Redesigning an antibody against an ACT domain protein

The starting design is an antibody Fv whose heavy-chain loops lie across the strands and neighbouring loops of its target, an ACT domain-containing protein from Verrucomicrobiota. All structures and binding effects here are computed predictions, not laboratory measurements.

Target: MRLKQISVFLENTPGHLEGVCKAVADAGVNLETITIAETKEYGIVRAVVDNPEKAAEALKSAGYFAKIVEVLAVEVDDKPGALLSILKKTSSAGLNIEYMYALTRPFRDKPVMAMSFKDIGAAEKLLSE

Starting design: VH: QVQLVQSGAEVKKPGASVKVSCKASGYTDAPFRTHWVRQAPGQGLEWMGRIGPNKNTKKYAPRLQDRVTMTRDTSTSTVYMELSSLRSEDTAVYYCARKVPDEENIRFAEFYWGQGTTVTVSS VL: DVVMTQSPLSLPVTLGQPASISCKSSQSLLDDYGYNELNWFQQRPGQSPRRLIYKASNRDSGVPDRFSGSGSGTDFTLKISRVEAEDVGVYYCMQDDDYLYTFGQGTRLEIK

This is the structural model for those sequences.
């Protein structure tokens, strides 16, 4: 249910993504999913890797500010409206999704979404019912 | 919780240099974008420049760019501001300030200030 | 270069009364995302500055709701609905551009 994500904070993201990917690759860590969000001043790389602790250490050694955070891995039926049904459930409970993205290597049968919540414990409990 | 701790007060003669440190306590082992702002006695705030969190990206205020240098030491999570060729008008409190994006909502950033470092330049 | 002009520079106020501080920018602070990159800071005597308002109108964490910011483009206002003794200090507006920060001159708020 919970998933470790690497978050890397980048200022003025041009040219820095390659450096992040190189640091992870040089550490021999497999990059499973990556996404980028950015504003005018900052970018954040969010990545799921097969060895988060090793990747975070490699990124810090390469001069990046990186941290490990927890998100929920939420299975979604591969049907029209399945994600909407989950969003209605969390919205009705007053649980705001801060961000989300699809995982590129789901465990067999179903799509899996990474979802971030301010109260991950409450969200995890709600979605396990 | 992030806290910015600056080095202690300095008394300098004209023509000398001063180097002020700013160390983040808490969970960070690399600095975010760090700004330096100074305040002469009884005066307003003056922006001096900034240094970025990655690859020592820097920008200095044009009035000071020939005399100010900003560096960082990632092994100690410390940012430095050095001001050379000191004059009496450089007497001020020097603040570091750090803008730290929220991981969940990067359009929001916390704004932290150091406690300030008094630099006195007198003959 | 952006110039930030505050008025008034000195603001004596009776306890419990409202206060209003104006900040004018020489250039529009509206960014490509539709946000005004204007901040308000409070500096109490002997203390470091503290951010009150970001993006023109958003209160920072822990800031009392008697503080509010408004305005867009070049004209901005900080309001205190009821001034309290702890509000004594100097208030600064600041534009928050990626290239440099620019502060207003400051407004000294005093209790009369």

Numbering runs sequentially along each chain. The third heavy-chain loop rests on target Phe9, Tyr42 and Ile44, and basic heavy-chain residues pair with target Glu11 and Glu41. The light chain sits beside target Lys40. Each mutant is built on and compared with the template, the best design so far.

Given heavy-chain Glu104Asn + light-chain Glu37His, the antibody is predicted to bind better. Heavy-chain Glu104 pairs with target Lys118 but sits against the like-charged target Glu98. Asparagine gives up that pairing and hydrogen-bonds to Glu98, plausibly relieving repulsion. The new histidine only grazes target Lys40, though either swap could contribute. Both enter the template.

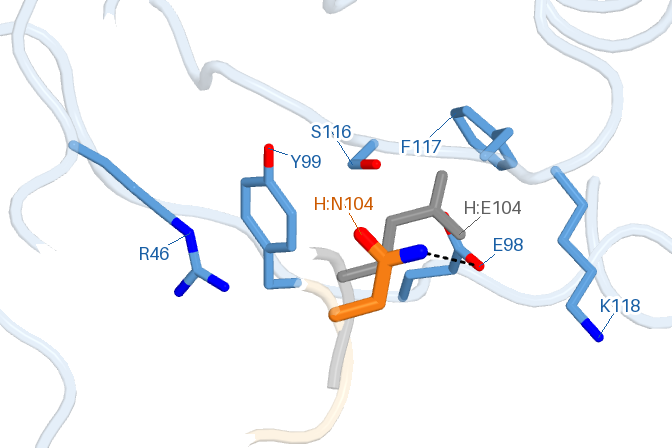
Heavy-chain Glu104Asn, with the old side chain gray, the new one orange and target residues, including Glu98 and Lys118, blue. In every panel, a dashed line is a polar contact in that particular model; only those that persist from model to model count as bonds in the text.

Under heavy-chain Ala30Glu + Glu103Trp, the interaction is predicted to be favoured. The new glutamate takes over the salt bridge to target Lys67 from position 103. There, tryptophan keeps a backbone hydrogen bond to target Arg46 and spreads across target Ser7, Val8, Phe9, Ile44, Phe65 and Lys67, a largely nonpolar patch that may suit its broad ring. Both swaps carry forward.

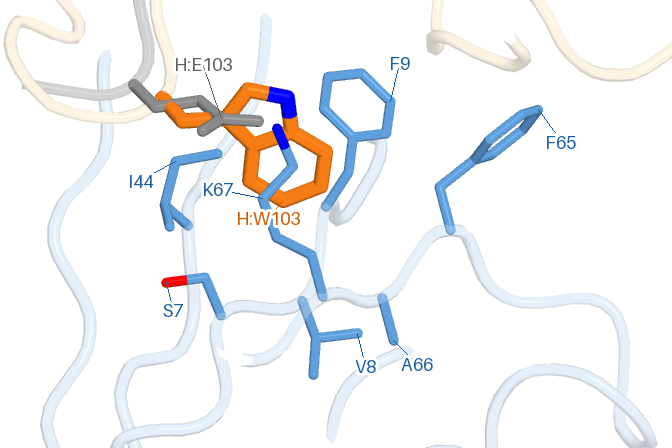
Heavy-chain Glu103Trp among target Phe9, Ile44, Phe65 and Lys67.

With heavy-chain Pro53Ile + Asn104Glu, the modelled association seems to deteriorate. Isoleucine adds contact with target Phe9, but glutamate replaces the hydrogen bond to target Glu98 with two neighbouring negative charges, a likely cost. Heavy-chain Glu30 also loses its bridge to target Lys67. The template stays.

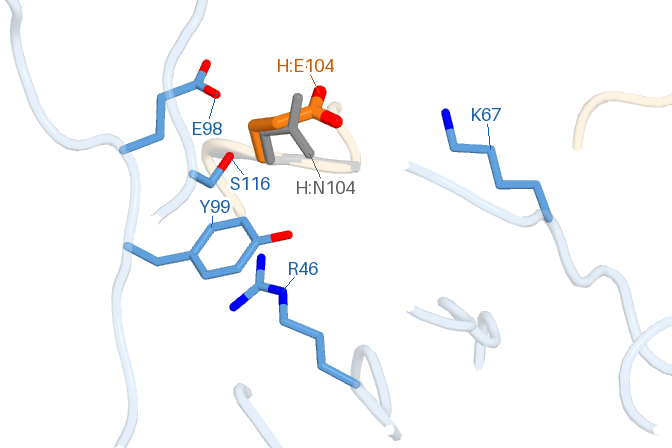
Heavy-chain Asn104Glu beside target Glu98 and Tyr99.

Adding heavy-chain Pro31Leu + Arg33Ser should make predicted binding much weaker. Proline nestles against target Phe9 and Phe65, whereas leucine finds no lasting contact. Serine trades arginine's hydrogen bond to the target Glu41 backbone for one to target Glu11. Losing the proline's fit may be what hurts, but the effects cannot be separated. Both swaps are dropped.

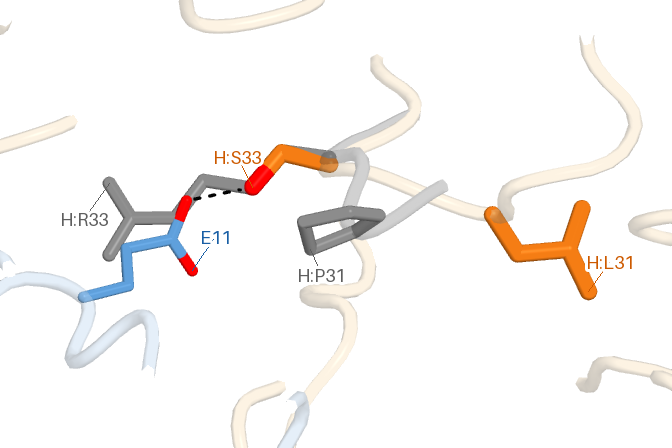
Heavy-chain Pro31Leu + Arg33Ser near target Glu11, with the old binder overlaid on the new pose.

Computed affinity following heavy-chain Asp29Phe + Arg33Asn turns out far lower. Phenylalanine merely brushes target Phe65, as aspartate does. Asparagine loses the bond to the target Glu41 backbone and makes only glancing contacts. With new hydrogen bonds forming elsewhere, these changes hardly explain so large a drop. Neither swap is kept.

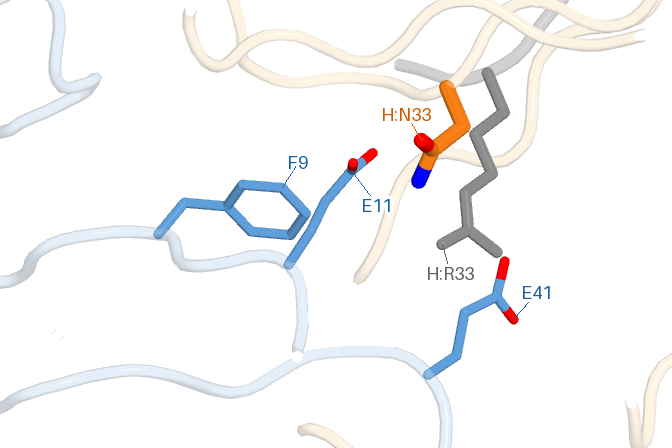
Heavy-chain Arg33Asn near target Phe9, Glu11 and Glu41.

If the template is given heavy-chain Pro101Phe + Asp102His, it is expected to bind better. Phenylalanine meets the same target rings as proline, Phe9 and Tyr42, while histidine, like aspartate, only skims Tyr42, so local contacts offer little explanation. Further away, heavy-chain Asn54 gains a hydrogen bond to the target Phe9 backbone, and heavy-chain Asp29 replaces Glu30 as the partner of target Lys67. This mutant becomes the template.

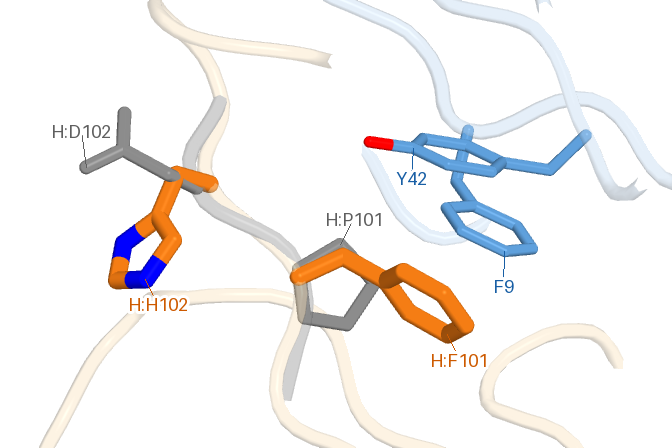
Heavy-chain Pro101Phe + Asp102His beside target Phe9 and Tyr42.

Under heavy-chain Asn54Tyr + light-chain Tyr101Leu, the modelled interaction is disfavoured. Asparagine's small amide hydrogen-bonds to the backbone of target Phe9 and Phe65. The incoming tyrosine bonds instead to target His16 and the Glu11 backbone, perhaps a poor exchange. Leucine loses a faint contact with target Glu41. The template is unchanged.

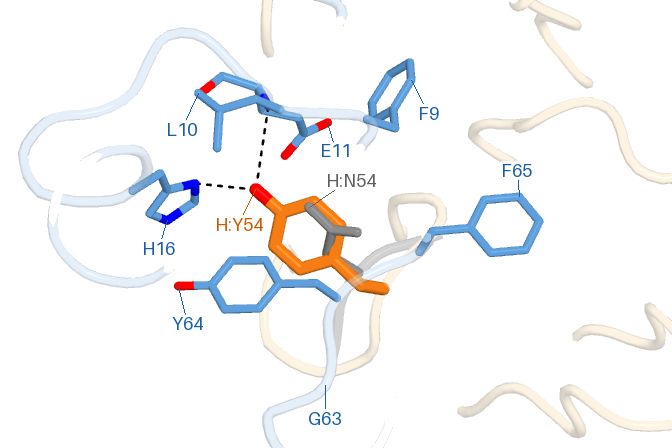
Heavy-chain Asn54Tyr among target Phe9, Glu11, His16 and Tyr64.

With heavy-chain Arg33Thr + Trp103Asp, the predicted association seems to hold. Threonine gives up arginine's links to target Glu11 and Glu41, so these appear dispensable. Aspartate covers less surface than tryptophan but keeps the backbone bond to target Arg46, and may compensate by hydrogen-bonding to target Ser7 and pairing with Lys67. Without a gain, the template stays.

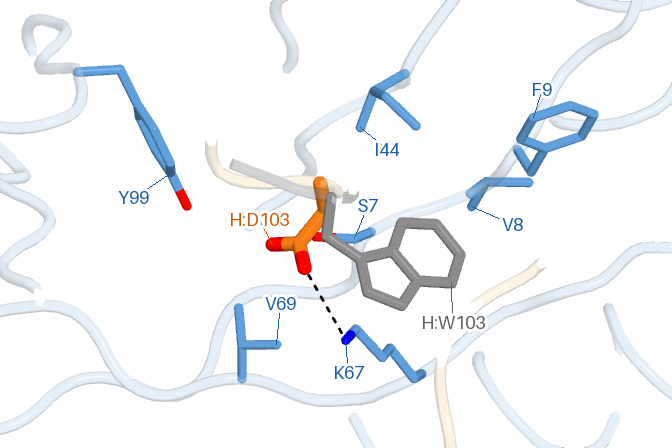
Heavy-chain Trp103Asp among target Ser7, Ile44 and Lys67.

Adding heavy-chain Asn54Phe + Ile106Trp is expected to make binding much weaker. Phenylalanine lies against target Glu11, His16, Gly63 and Tyr64, but its ring cannot make asparagine's hydrogen bonds. Isoleucine fits against target Ala37, Glu38, Thr39 and Tyr42, while tryptophan retains only Thr39, suggesting it is too bulky. Both are discarded.

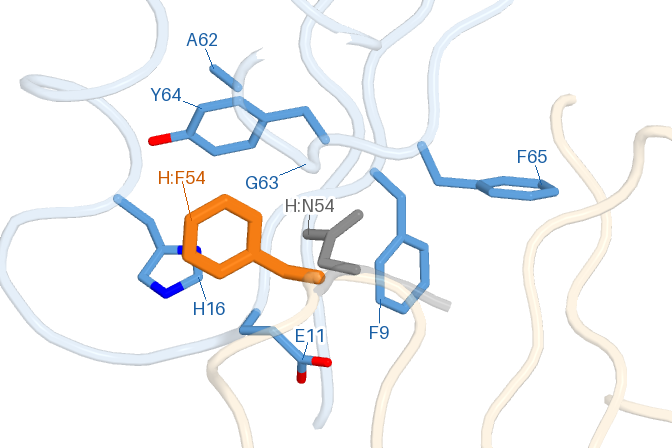
Heavy-chain Asn54Phe near target Glu11, His16 and Tyr64.

Predicted affinity following heavy-chain Lys55Arg + Phe101Leu turns out about the same. Arginine preserves a backbone-to-backbone hydrogen bond with target Gly63 and adds a bond to the target Ser61 backbone. Leucine still covers target Phe9 and Tyr42, so an aromatic ring seems unnecessary there. The template stands.

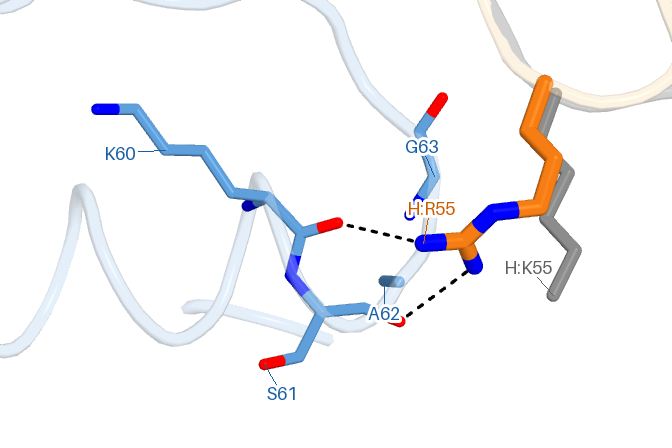
Heavy-chain Lys55Arg beside target Ser61 and Gly63.

Given heavy-chain Asn54Phe + Thr57His, the antibody is predicted to bind worse. Histidine rests on target Glu11 just as threonine does, while phenylalanine again forfeits the bonds to the target Phe9 and Phe65 backbone. The recurring pattern points toward the ring at position 54, although it is never tested alone. Neither swap stays.

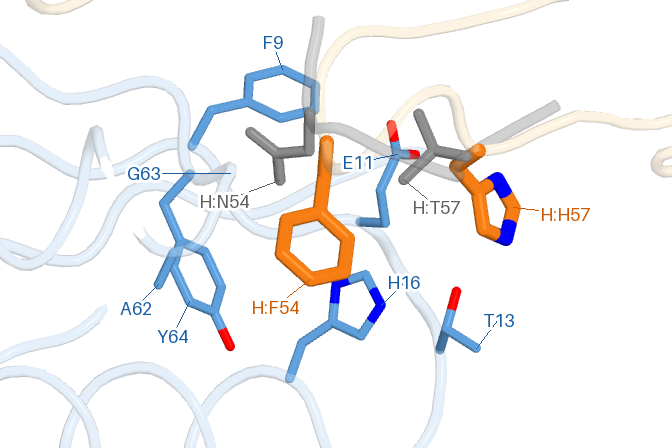
Heavy-chain Asn54Phe + Thr57His near target Glu11, His16 and Tyr64.

Under heavy-chain Arg33Thr + Pro53Ile, the computed interaction is essentially unaffected. Threonine again sheds the salt bridge to target Glu11. Isoleucine keeps proline's nonpolar contacts with target Phe9 and Phe65, and its backbone bonds to Glu11, possibly offsetting the loss. The template is retained.

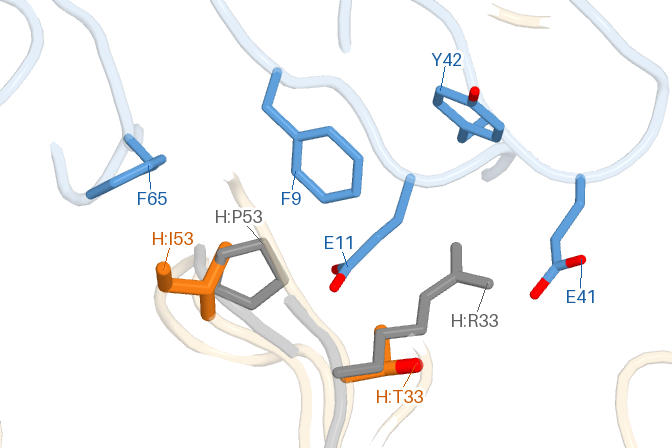
Heavy-chain Arg33Thr + Pro53Ile among target Phe9, Glu11 and Phe65.

With heavy-chain Trp103Asp + Asn104Tyr, the modelled association appears to hold. Aspartate again exchanges broad packing for polar links to target Ser7 and Lys67. Tyrosine leans on target Glu98 without a hydrogen bond, suggesting that avoiding negative charge matters more here than the bond itself. The pair is not adopted.

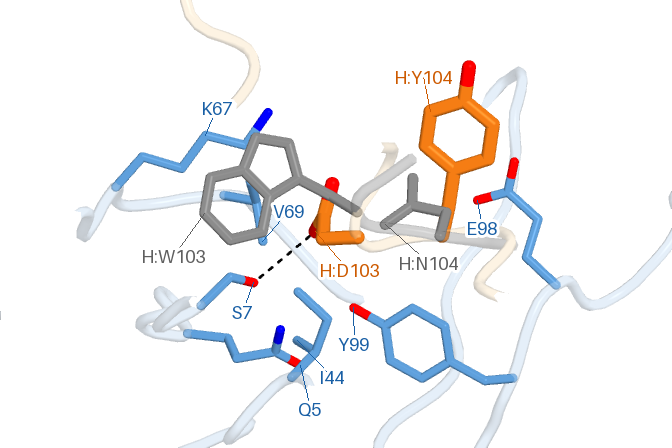
Heavy-chain Trp103Asp + Asn104Tyr near target Ser7, Lys67 and Glu98.

Adding heavy-chain Phe101Leu + light-chain Asp97Tyr should leave predicted binding much the same. Leucine again contacts target Phe9 and Tyr42. Tyrosine replaces a salt bridge to target Lys40 with packing and a backbone hydrogen bond, perhaps an even trade. The template stays.

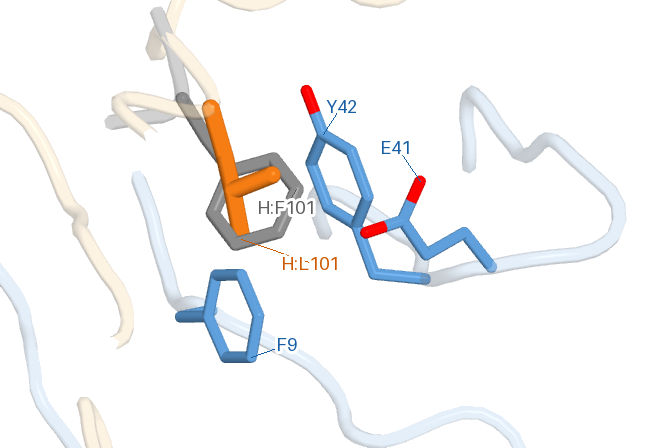
Heavy-chain Phe101Leu beside target Phe9, Glu41 and Tyr42.

Computed affinity following heavy-chain Trp103Met + light-chain Asp98Arg turns out roughly unchanged. Flexible, nonpolar methionine covers much of tryptophan's patch and keeps the backbone bond to target Arg46. The new arginine brings positive charge near target Lys40, while heavy-chain Glu30 regains its bridge to target Lys67. Neither swap carries forward.

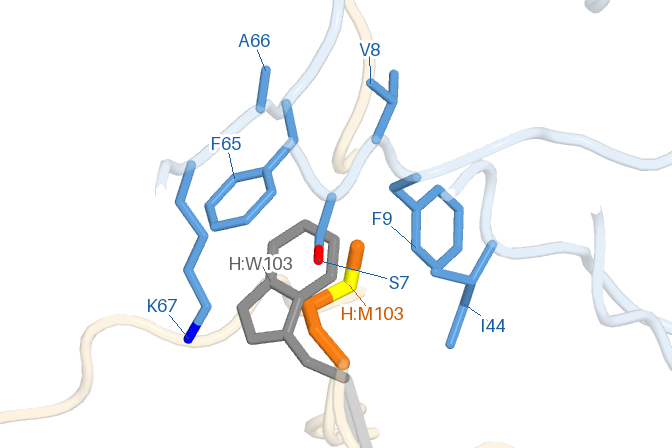
Heavy-chain Trp103Met among target Phe9, Ile44 and Lys67.

The best design overall carries heavy-chain Ala30Glu + Pro101Phe + Asp102His + Glu103Trp + Glu104Asn and light-chain Glu37His. It is predicted to bind far better than the start, with a confidently modelled interface.

Final design: VH: QVQLVQSGAEVKKPGASVKVSCKASGYTDEPFRTHWVRQAPGQGLEWMGRIGPNKNTKKYAPRLQDRVTMTRDTSTSTVYMELSSLRSEDTAVYYCARKVFHWNNIRFAEFYWGQGTTVTVSS VL: DVVMTQSPLSLPVTLGQPASISCKSSQSLLDDYGYNHLNWFQQRPGQSPRRLIYKASNRDSGVPDRFSGSGSGTDFTLKISRVEAEDVGVYYCMQDDDYLYTFGQGTRLEIK

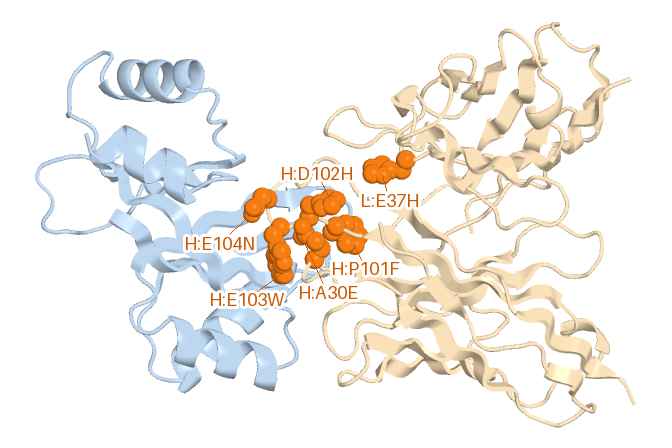
The final complex, with the target pale blue, the binder pale orange and side chains that differ from the start as orange spheres.

Against this target, the predictions favour nonpolar cover over target Phe9, Tyr42 and Phe65, supplied by heavy-chain Pro31, proline or isoleucine at 53, and phenylalanine or leucine at 101. Heavy-chain 103 holds target Arg46 through its backbone and accepts either tryptophan or methionine for packing, or aspartate for polar bonds. Heavy-chain 104 does best uncharged beside target Glu98, 54 as an asparagine bonding to the target backbone, and 106 as a compact isoleucine. Acidic partners for target Lys67 and Lys40 round out the interface, though the Lys40 bridge appears replaceable, as does heavy-chain Arg33 by threonine.

The predictions argue against heavy-chain glutamate at 104, aromatic rings at 54, and the pairs Pro31Leu + Arg33Ser, Asp29Phe + Arg33Asn and Asn54Phe + Ile106Trp. Because every swap comes with a partner, each single-position preference remains an inference.